Target, the Holliday junction resolvase RecU from an unclassified Caudoviricetes phage: MYTGKKFEEDFRKCAEANNLNIIRLQDGMGGYAGVNNICDFILYVKPHQLLLELKAHKGKSLPLNCITENQYKGLLEKSKFDGVIAGILINFYEYDKVYFVPIQQVATLKQSAYKSINIDYCDIVGIEIVANKKRTRYVYNISTFICDLECSPYVK

Starting design, a minibinder of 69 residues: QREEEYEFYKALLRAALRKIRRRARARGDSSPESFRKELEYLAETFFKYFKPIRRFFSSPEDILFFLLQ

The site on the target spans a helical surface that includes Thr108, Ser112, Asp120, Tyr121, Asp123 and Ile124, together with loops carrying Tyr114, Gly126 to Glu128, and Pro153 and Tyr154 near the end of the chain. The binder's first helix lies against Pro153 and Tyr154 and reaches the acidic Asp123, Glu128 and Asp148. Its second helix runs past Asp120 and Ile124 toward Tyr114, and the start of its third meets Thr108 and Ser112. Every target residue discussed is numbered 97 or above, so lower numbers always belong to the binder.

All structures and binding effects described here are computational estimates that experiments have yet to confirm. Each mutant is compared with the working design, the best one obtained up to that point.

## F8M in the first helix

With F8M, predicted binding is greatly reduced. The binder's Phe8 rests against the target's Pro153 and Tyr154, whereas methionine only grazes Pro153. Aromatic rings pair well with both proline and tyrosine, and a narrow, flexible chain is probably a poor substitute for that flat face.

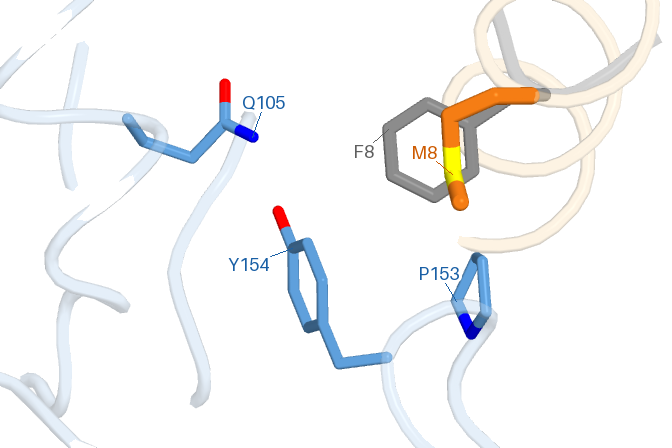
F8M beside the target's Gln105, Pro153 and Tyr154, with the old side chain in gray, the new one in orange and target residues in blue. Each close-up shows one of several predicted models, with close polar atoms joined by dashes; the description keeps to bonds found in a majority of the models.

## K48I in the second helix

The K48I mutant comes out behind in the prediction. The binder's Lys48 hydrogen-bonds through its backbone to the target's Tyr114, and isoleucine keeps that bond. The contacts therefore leave the decline unexplained, although the lost charge or the lower helix preference of a β-branched residue could contribute.

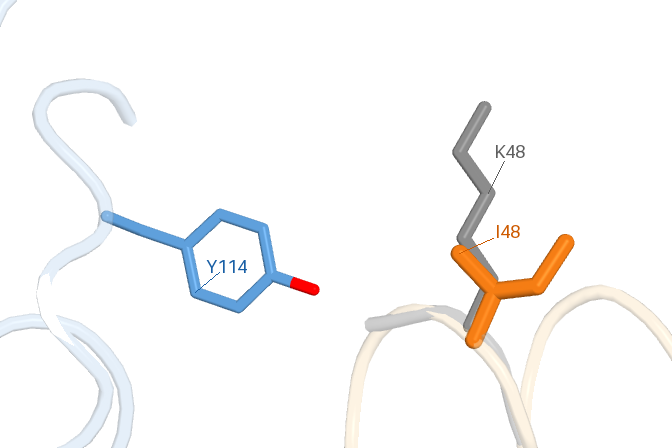
K48I with the target's Tyr114.

## K51P in the third helix

The predicted effect of K51P is negative. Like lysine, proline touches the target's Ser112 and Tyr114, and the binder's Tyr41 even gains a contact with Asp120. The cost may lie outside these contacts, in the removal of a charge or the stiffness of a second proline directly before Pro52.

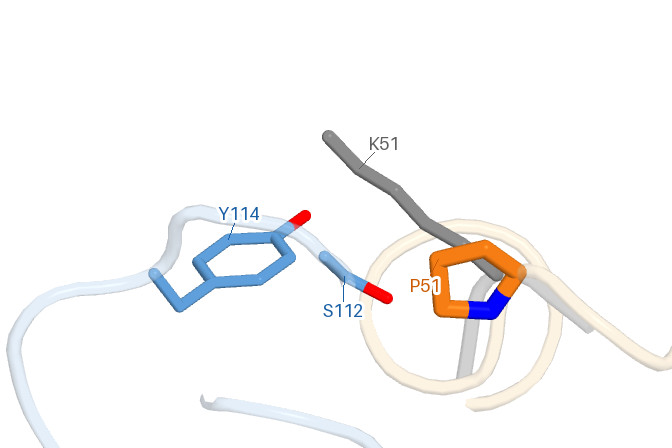
K51P next to the target's Ser112 and Tyr114.

## K48M in the second helix

For K48M, predicted binding is reduced, although the backbone hydrogen bond to the target's Tyr114 again survives. Methionine is unbranched and favors helices, so branching cannot account for both results at this position. What isoleucine and methionine both lack is lysine's charged, water-compatible tip.

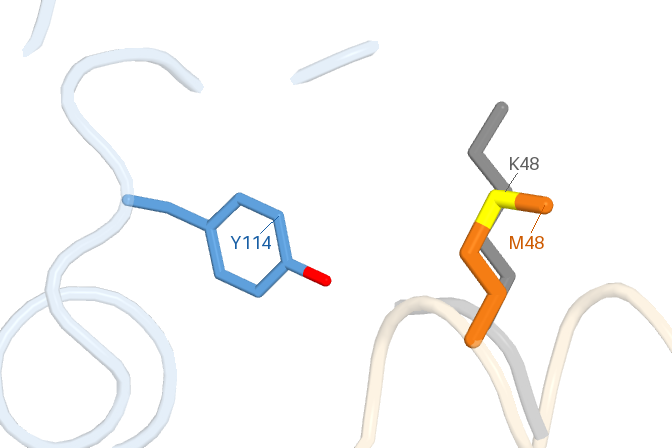
K48M and the target's Tyr114.

## F46Y in the second helix

F46Y comes out far behind in the prediction. The binder's Phe46 lies against the target's Ile124, and tyrosine retains this contact while also reaching Val125. Its added hydroxyl may crowd these nonpolar side chains or lack a hydrogen-bonding partner among them.

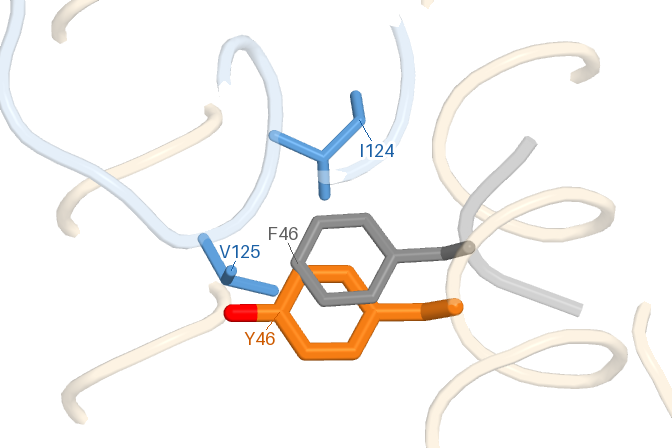
F46Y near the target's Ile124 and Val125.

## K19Y in the first helix

K19Y has a strongly negative predicted effect. The binder's Lys19 donates hydrogen bonds to the target's backbone at Asp123 and Gly126, where a helix gives way to a loop. The tyrosine mutant cannot be placed reliably on the target. Lysine's flexible chain and ammonium group suit exposed carbonyl oxygens, and a rigid, neutral ring presumably cannot serve them in the same way.

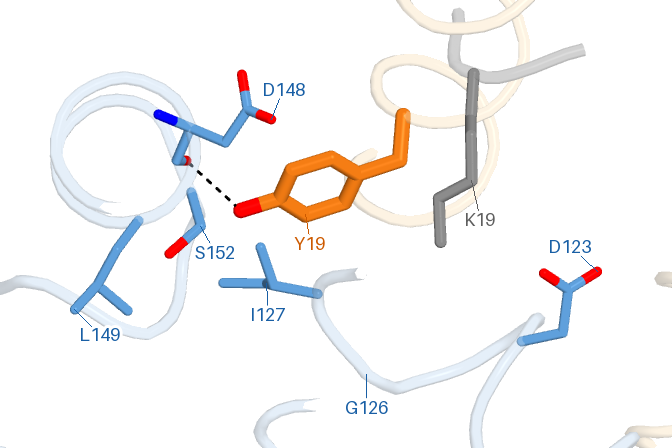
K19Y among target residues including Asp123, Gly126 and Asp148.

## R23K in the first helix

Predicted binding is reduced by R23K. The binder's Arg23 forms salt bridges with the target's Asp123 and Glu128, while lysine keeps only the one to Asp123 and remains near the like-charged Lys97. The neighboring Arg22 also loses its bridge to Asp148. Arginine's longer reach and broad guanidinium group seem better able to span two carboxylates.

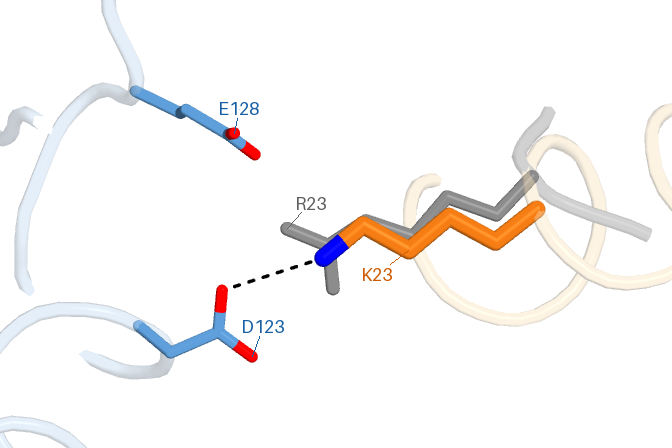
R23K with the target's Asp123 and Glu128.

## L12G in the first helix

The L12G mutant falls far behind in the prediction. The binder's Leu12 shares the target's Pro153 and Tyr154 with Phe8, one helical turn away, and with glycine the binding arrangement becomes uncertain. Removing the side chain probably leaves a hole in this hydrophobic patch, and glycine may also loosen the helix.

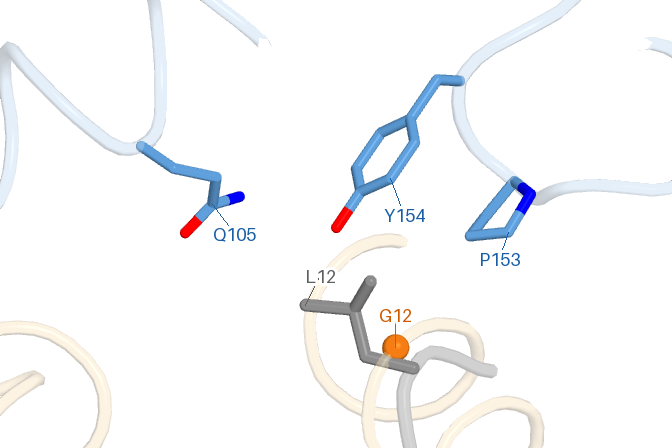
L12G near the target's Gln105, Pro153 and Tyr154.

## L12R in the first helix

With L12R, the predicted effect is strongly negative. Leucine's contacts with the target's Pro153 and Tyr154 give way to a complex that cannot be modelled with confidence. Arginine supplies bulk but brings a charge to a largely nonpolar surface. Together with glycine, it suggests that the position needs both volume and hydrophobicity.

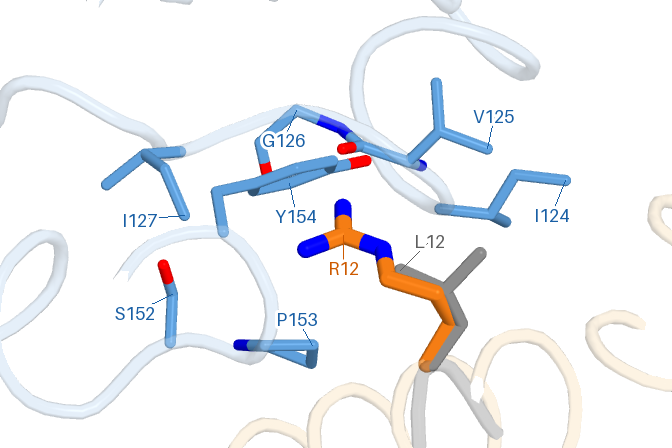
L12R laid onto the earlier design's pose, near target residues including Val125, Ile127, Pro153 and Tyr154.

## K48W in the second helix

For K48W, predicted binding is reduced. Lysine's backbone hydrogen bond to the target's Tyr114 is lost, and tryptophan makes only a glancing contact with that residue. Three hydrophobic replacements of different shapes now trail lysine, consistent with a preference for a polar or charged side chain.

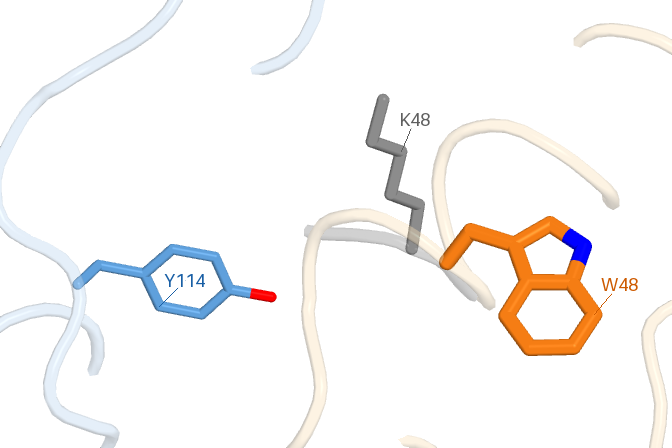
K48W beside the target's Tyr114.

## L42A in the second helix

With L42A, predicted binding is improved. The binder's Leu42 touches the target's Ile124, whereas alanine has no consistent contact, and the adjacent Tyr41 now rests against Asp120 as well as hydrogen-bonding to it. Removing leucine may let the helix settle more comfortably, though the contacts do not establish this. The mutant becomes the working design.

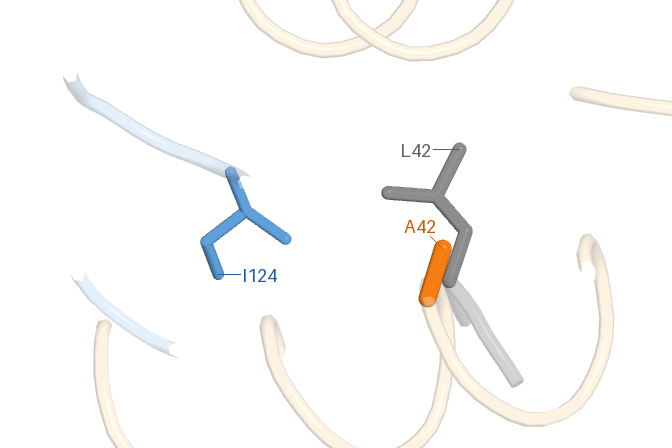
L42A with the target's Ile124.

## K51P alongside Ala42

On this new background, K51P comes out behind in the prediction. Proline keeps lysine's contact with the target's Ser112 but loses Tyr114. The binder's Arg23 also moves away from the like-charged Lys97, with no net benefit. Since proline trails on both backgrounds, the Tyr114 contact is unlikely to be the whole explanation.

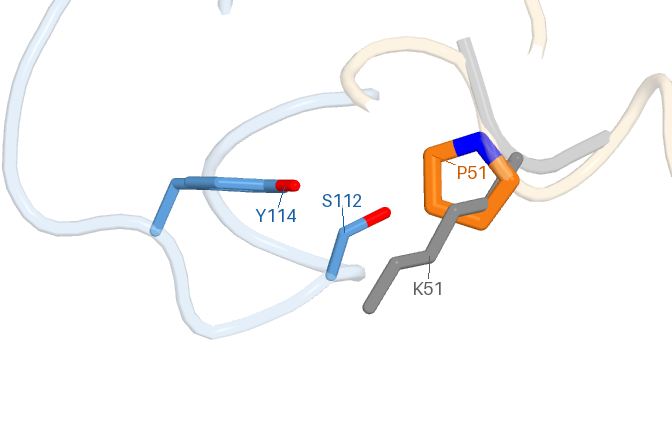
K51P, in the design carrying Ala42, near the target's Ser112 and Tyr114.

## A15M in the first helix

The predicted effect of A15M is positive. The binder's Ala15 reaches only the target's Pro153, while methionine extends to Val125 and Ile127 as well. Its flexible, nonpolar chain probably fills space that alanine leaves empty between these residues. Arg23 also sits farther from the target's Lys97. Met15 joins Ala42 in the working design.

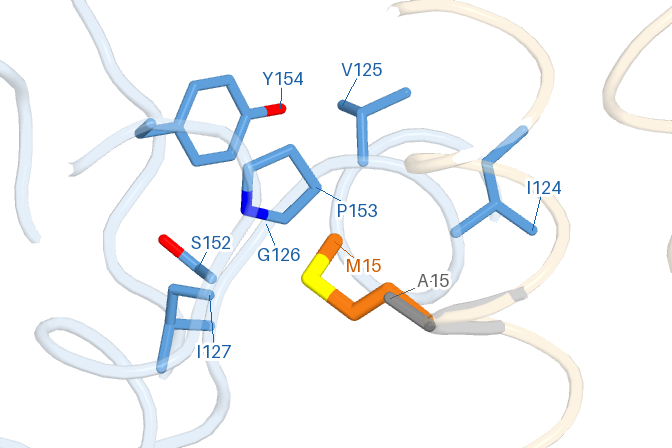
A15M among target residues including Val125, Ile127 and Pro153.

## Y41E in the second helix

Y41E leaves predicted binding essentially unchanged. The binder's Tyr41 hydrogen-bonds to the target's Asp120 and lies against it, whereas glutamate makes no lasting contact, as is reasonable for one acid near another. The tyrosine's interactions thus appear to contribute little. With no gain from the mutation, Tyr41 stays.

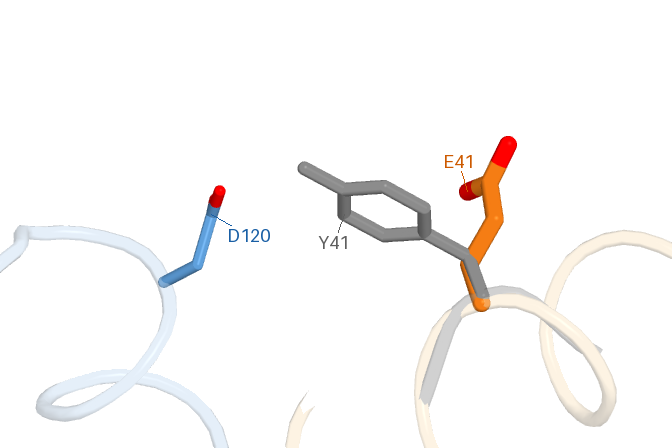
Y41E and the target's Asp120.

## T45I in the second helix

The T45I mutant comes out about level in the prediction. Threonine and isoleucine, both β-branched, touch the target's Asp120 and Ile124. Elsewhere, the binder's Lys19 gains a hydrogen bond to the Ile124 backbone and Tyr49 reaches Leu109, but Phe50 loses Tyr121. These shifts may offset one another, and Thr45 is retained.

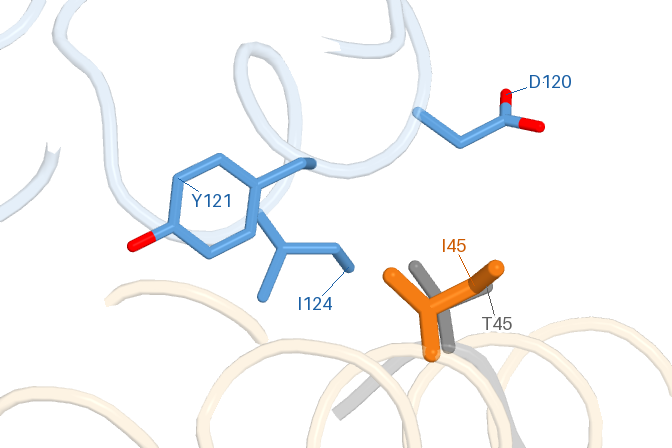
T45I beside the target's Asp120, Tyr121 and Ile124.

## A16L in the first helix

The predicted effect of A16L is roughly neutral. Leucine makes a fuller contact with the target's Ile124, which alanine only brushes. The binder's Tyr49 gains Asp120 and Phe50 trades Tyr121 for Val125, while Met15 loses Val125 and Tyr41 no longer lies against Asp120. The extra bulk seems mainly to redistribute contacts, and the mutation is not kept.

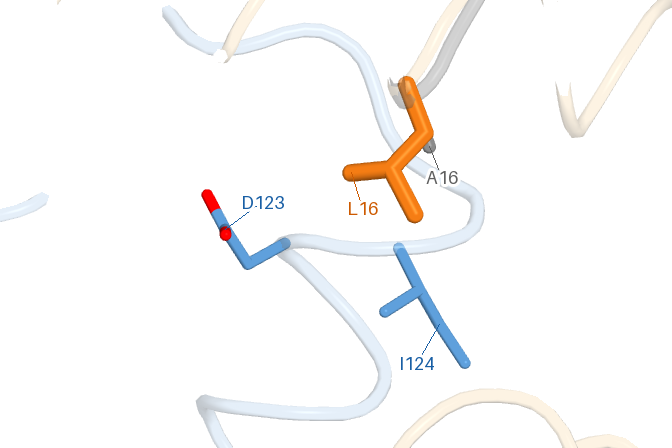
A16L near the target's Asp123 and Ile124.

## Y49P in the second helix

Y49P greatly reduces predicted binding. The binder's Tyr49 lies against the target's Tyr114, Asn118 and Tyr121. Proline loses Asn118 but gains Leu109 and a backbone hydrogen bond to Ser112, and Lys19 and Phe46 also pick up contacts. However, Lys51 loses Tyr114 and Pro52 loses Thr108. Proline offers neither an aromatic face nor a backbone amide hydrogen, so it may both weaken the packing and distort the junction with the third helix.

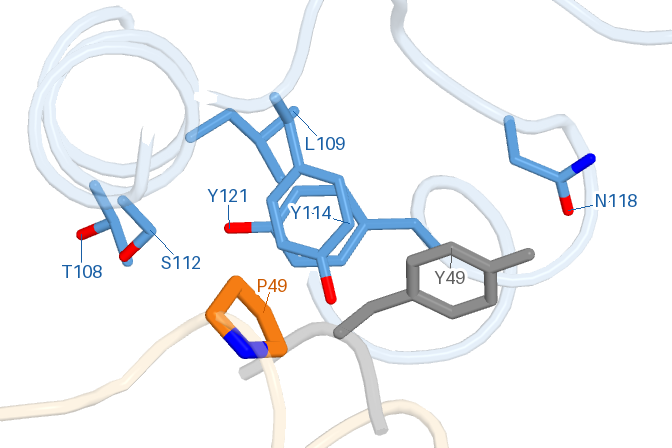
Y49P among target residues including Leu109, Ser112, Tyr114, Asn118 and Tyr121.

## F46A in the second helix

The F46A mutant comes out ahead in the prediction. Alanine retains just a trace of phenylalanine's contact with the target's Ile124, but the binder's Ala16 now rests against Ile124 and Lys19 against Asp123. The gain comes even though Met15 loses Pro153 and Arg23 returns to the vicinity of Lys97. Given the earlier tyrosine result, space here seems limited, and removing the ring may let the first helix approach more closely. Ala46 is carried forward.

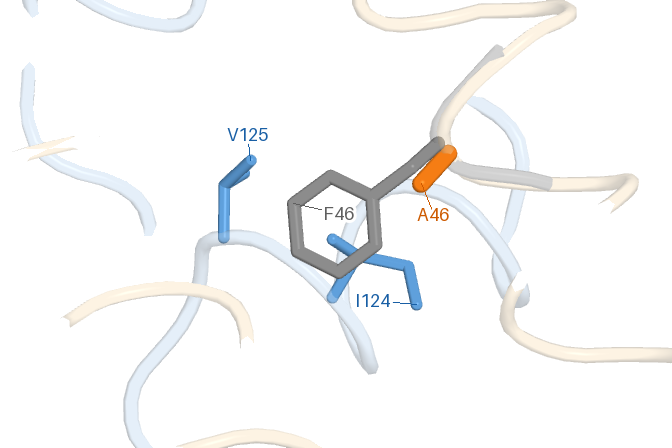
F46A with the target's Ile124 and Val125.

## A42R in the second helix

With A42R, predicted binding is about the same. Alanine by now skims the target's Ile124, while arginine lies against it and forms a salt bridge with Asp123. The binder's Leu12, Lys19 and Ala46 gain contacts, but Ala16 and Thr45 lose Ile124 and Phe50 loses Gln105. A long side chain is evidently tolerated on this background, so size alone may not explain the earlier advantage of alanine over leucine. Ala42 remains.

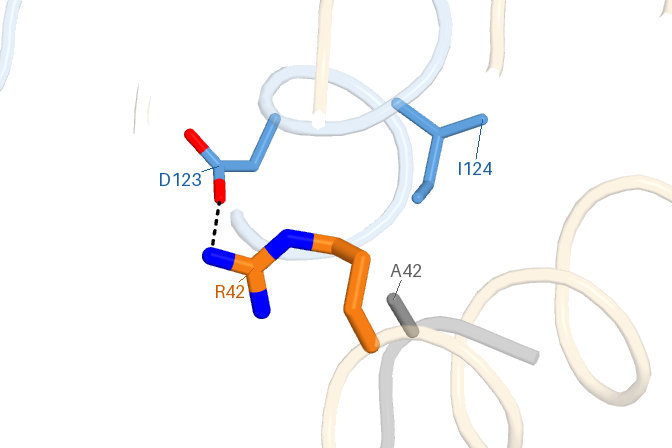
A42R beside the target's Asp123 and Ile124.

## The resulting design

The best design carries A15M, L42A and F46A. It comes out far ahead of the starting design in the prediction, and its interface is modelled with confidence.

Final sequence: QREEEYEFYKALLRMALRKIRRRARARGDSSPESFRKELEYAAETAFKYFKPIRRFFSSPEDILFFLLQ

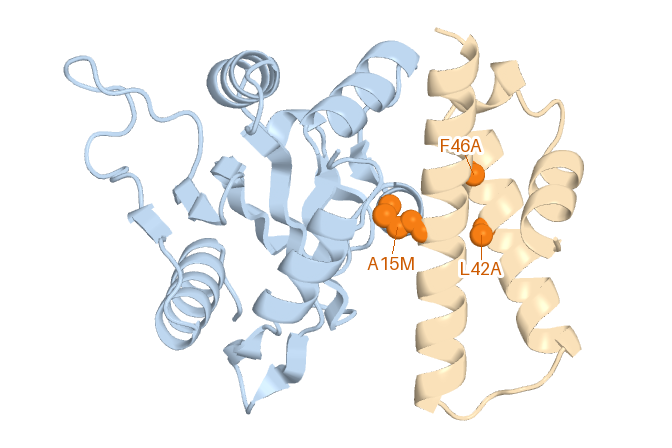
The whole final complex, with the target in pale blue, the binder in pale orange and the side chains that differ from the start as orange spheres.

## What the target asks of a binder

The predictions favor a hydrophobic face on the binder's first helix, with aromatic Phe8 and aliphatic Leu12 against the target's Pro153 and Tyr154, and Met15 extending to Val125 and Ile127. Farther along, they favor specific basic residues: Lys19 for the target's backbone at Asp123 and Gly126, and Arg23 for Asp123 and Glu128. Arg22 adds a bridge to Asp148, though it is never mutated itself.

Around the target's Ile124, additional bulk brings no predicted advantage. Alanine is preferred to an aromatic ring at binder position 46 and to leucine at 42, where arginine does about as well as alanine. Positions 16, 41 and 45 each accept the one alternative tried. Near the target's Tyr114, the predictions favor keeping Tyr49 and the lysines at 48 and 51.

The changes to avoid, on this computed evidence, are methionine at 8, glycine or arginine at 12, tyrosine at 19 or 46, lysine at 23, hydrophobic replacements at 48, and proline at 49 or 51.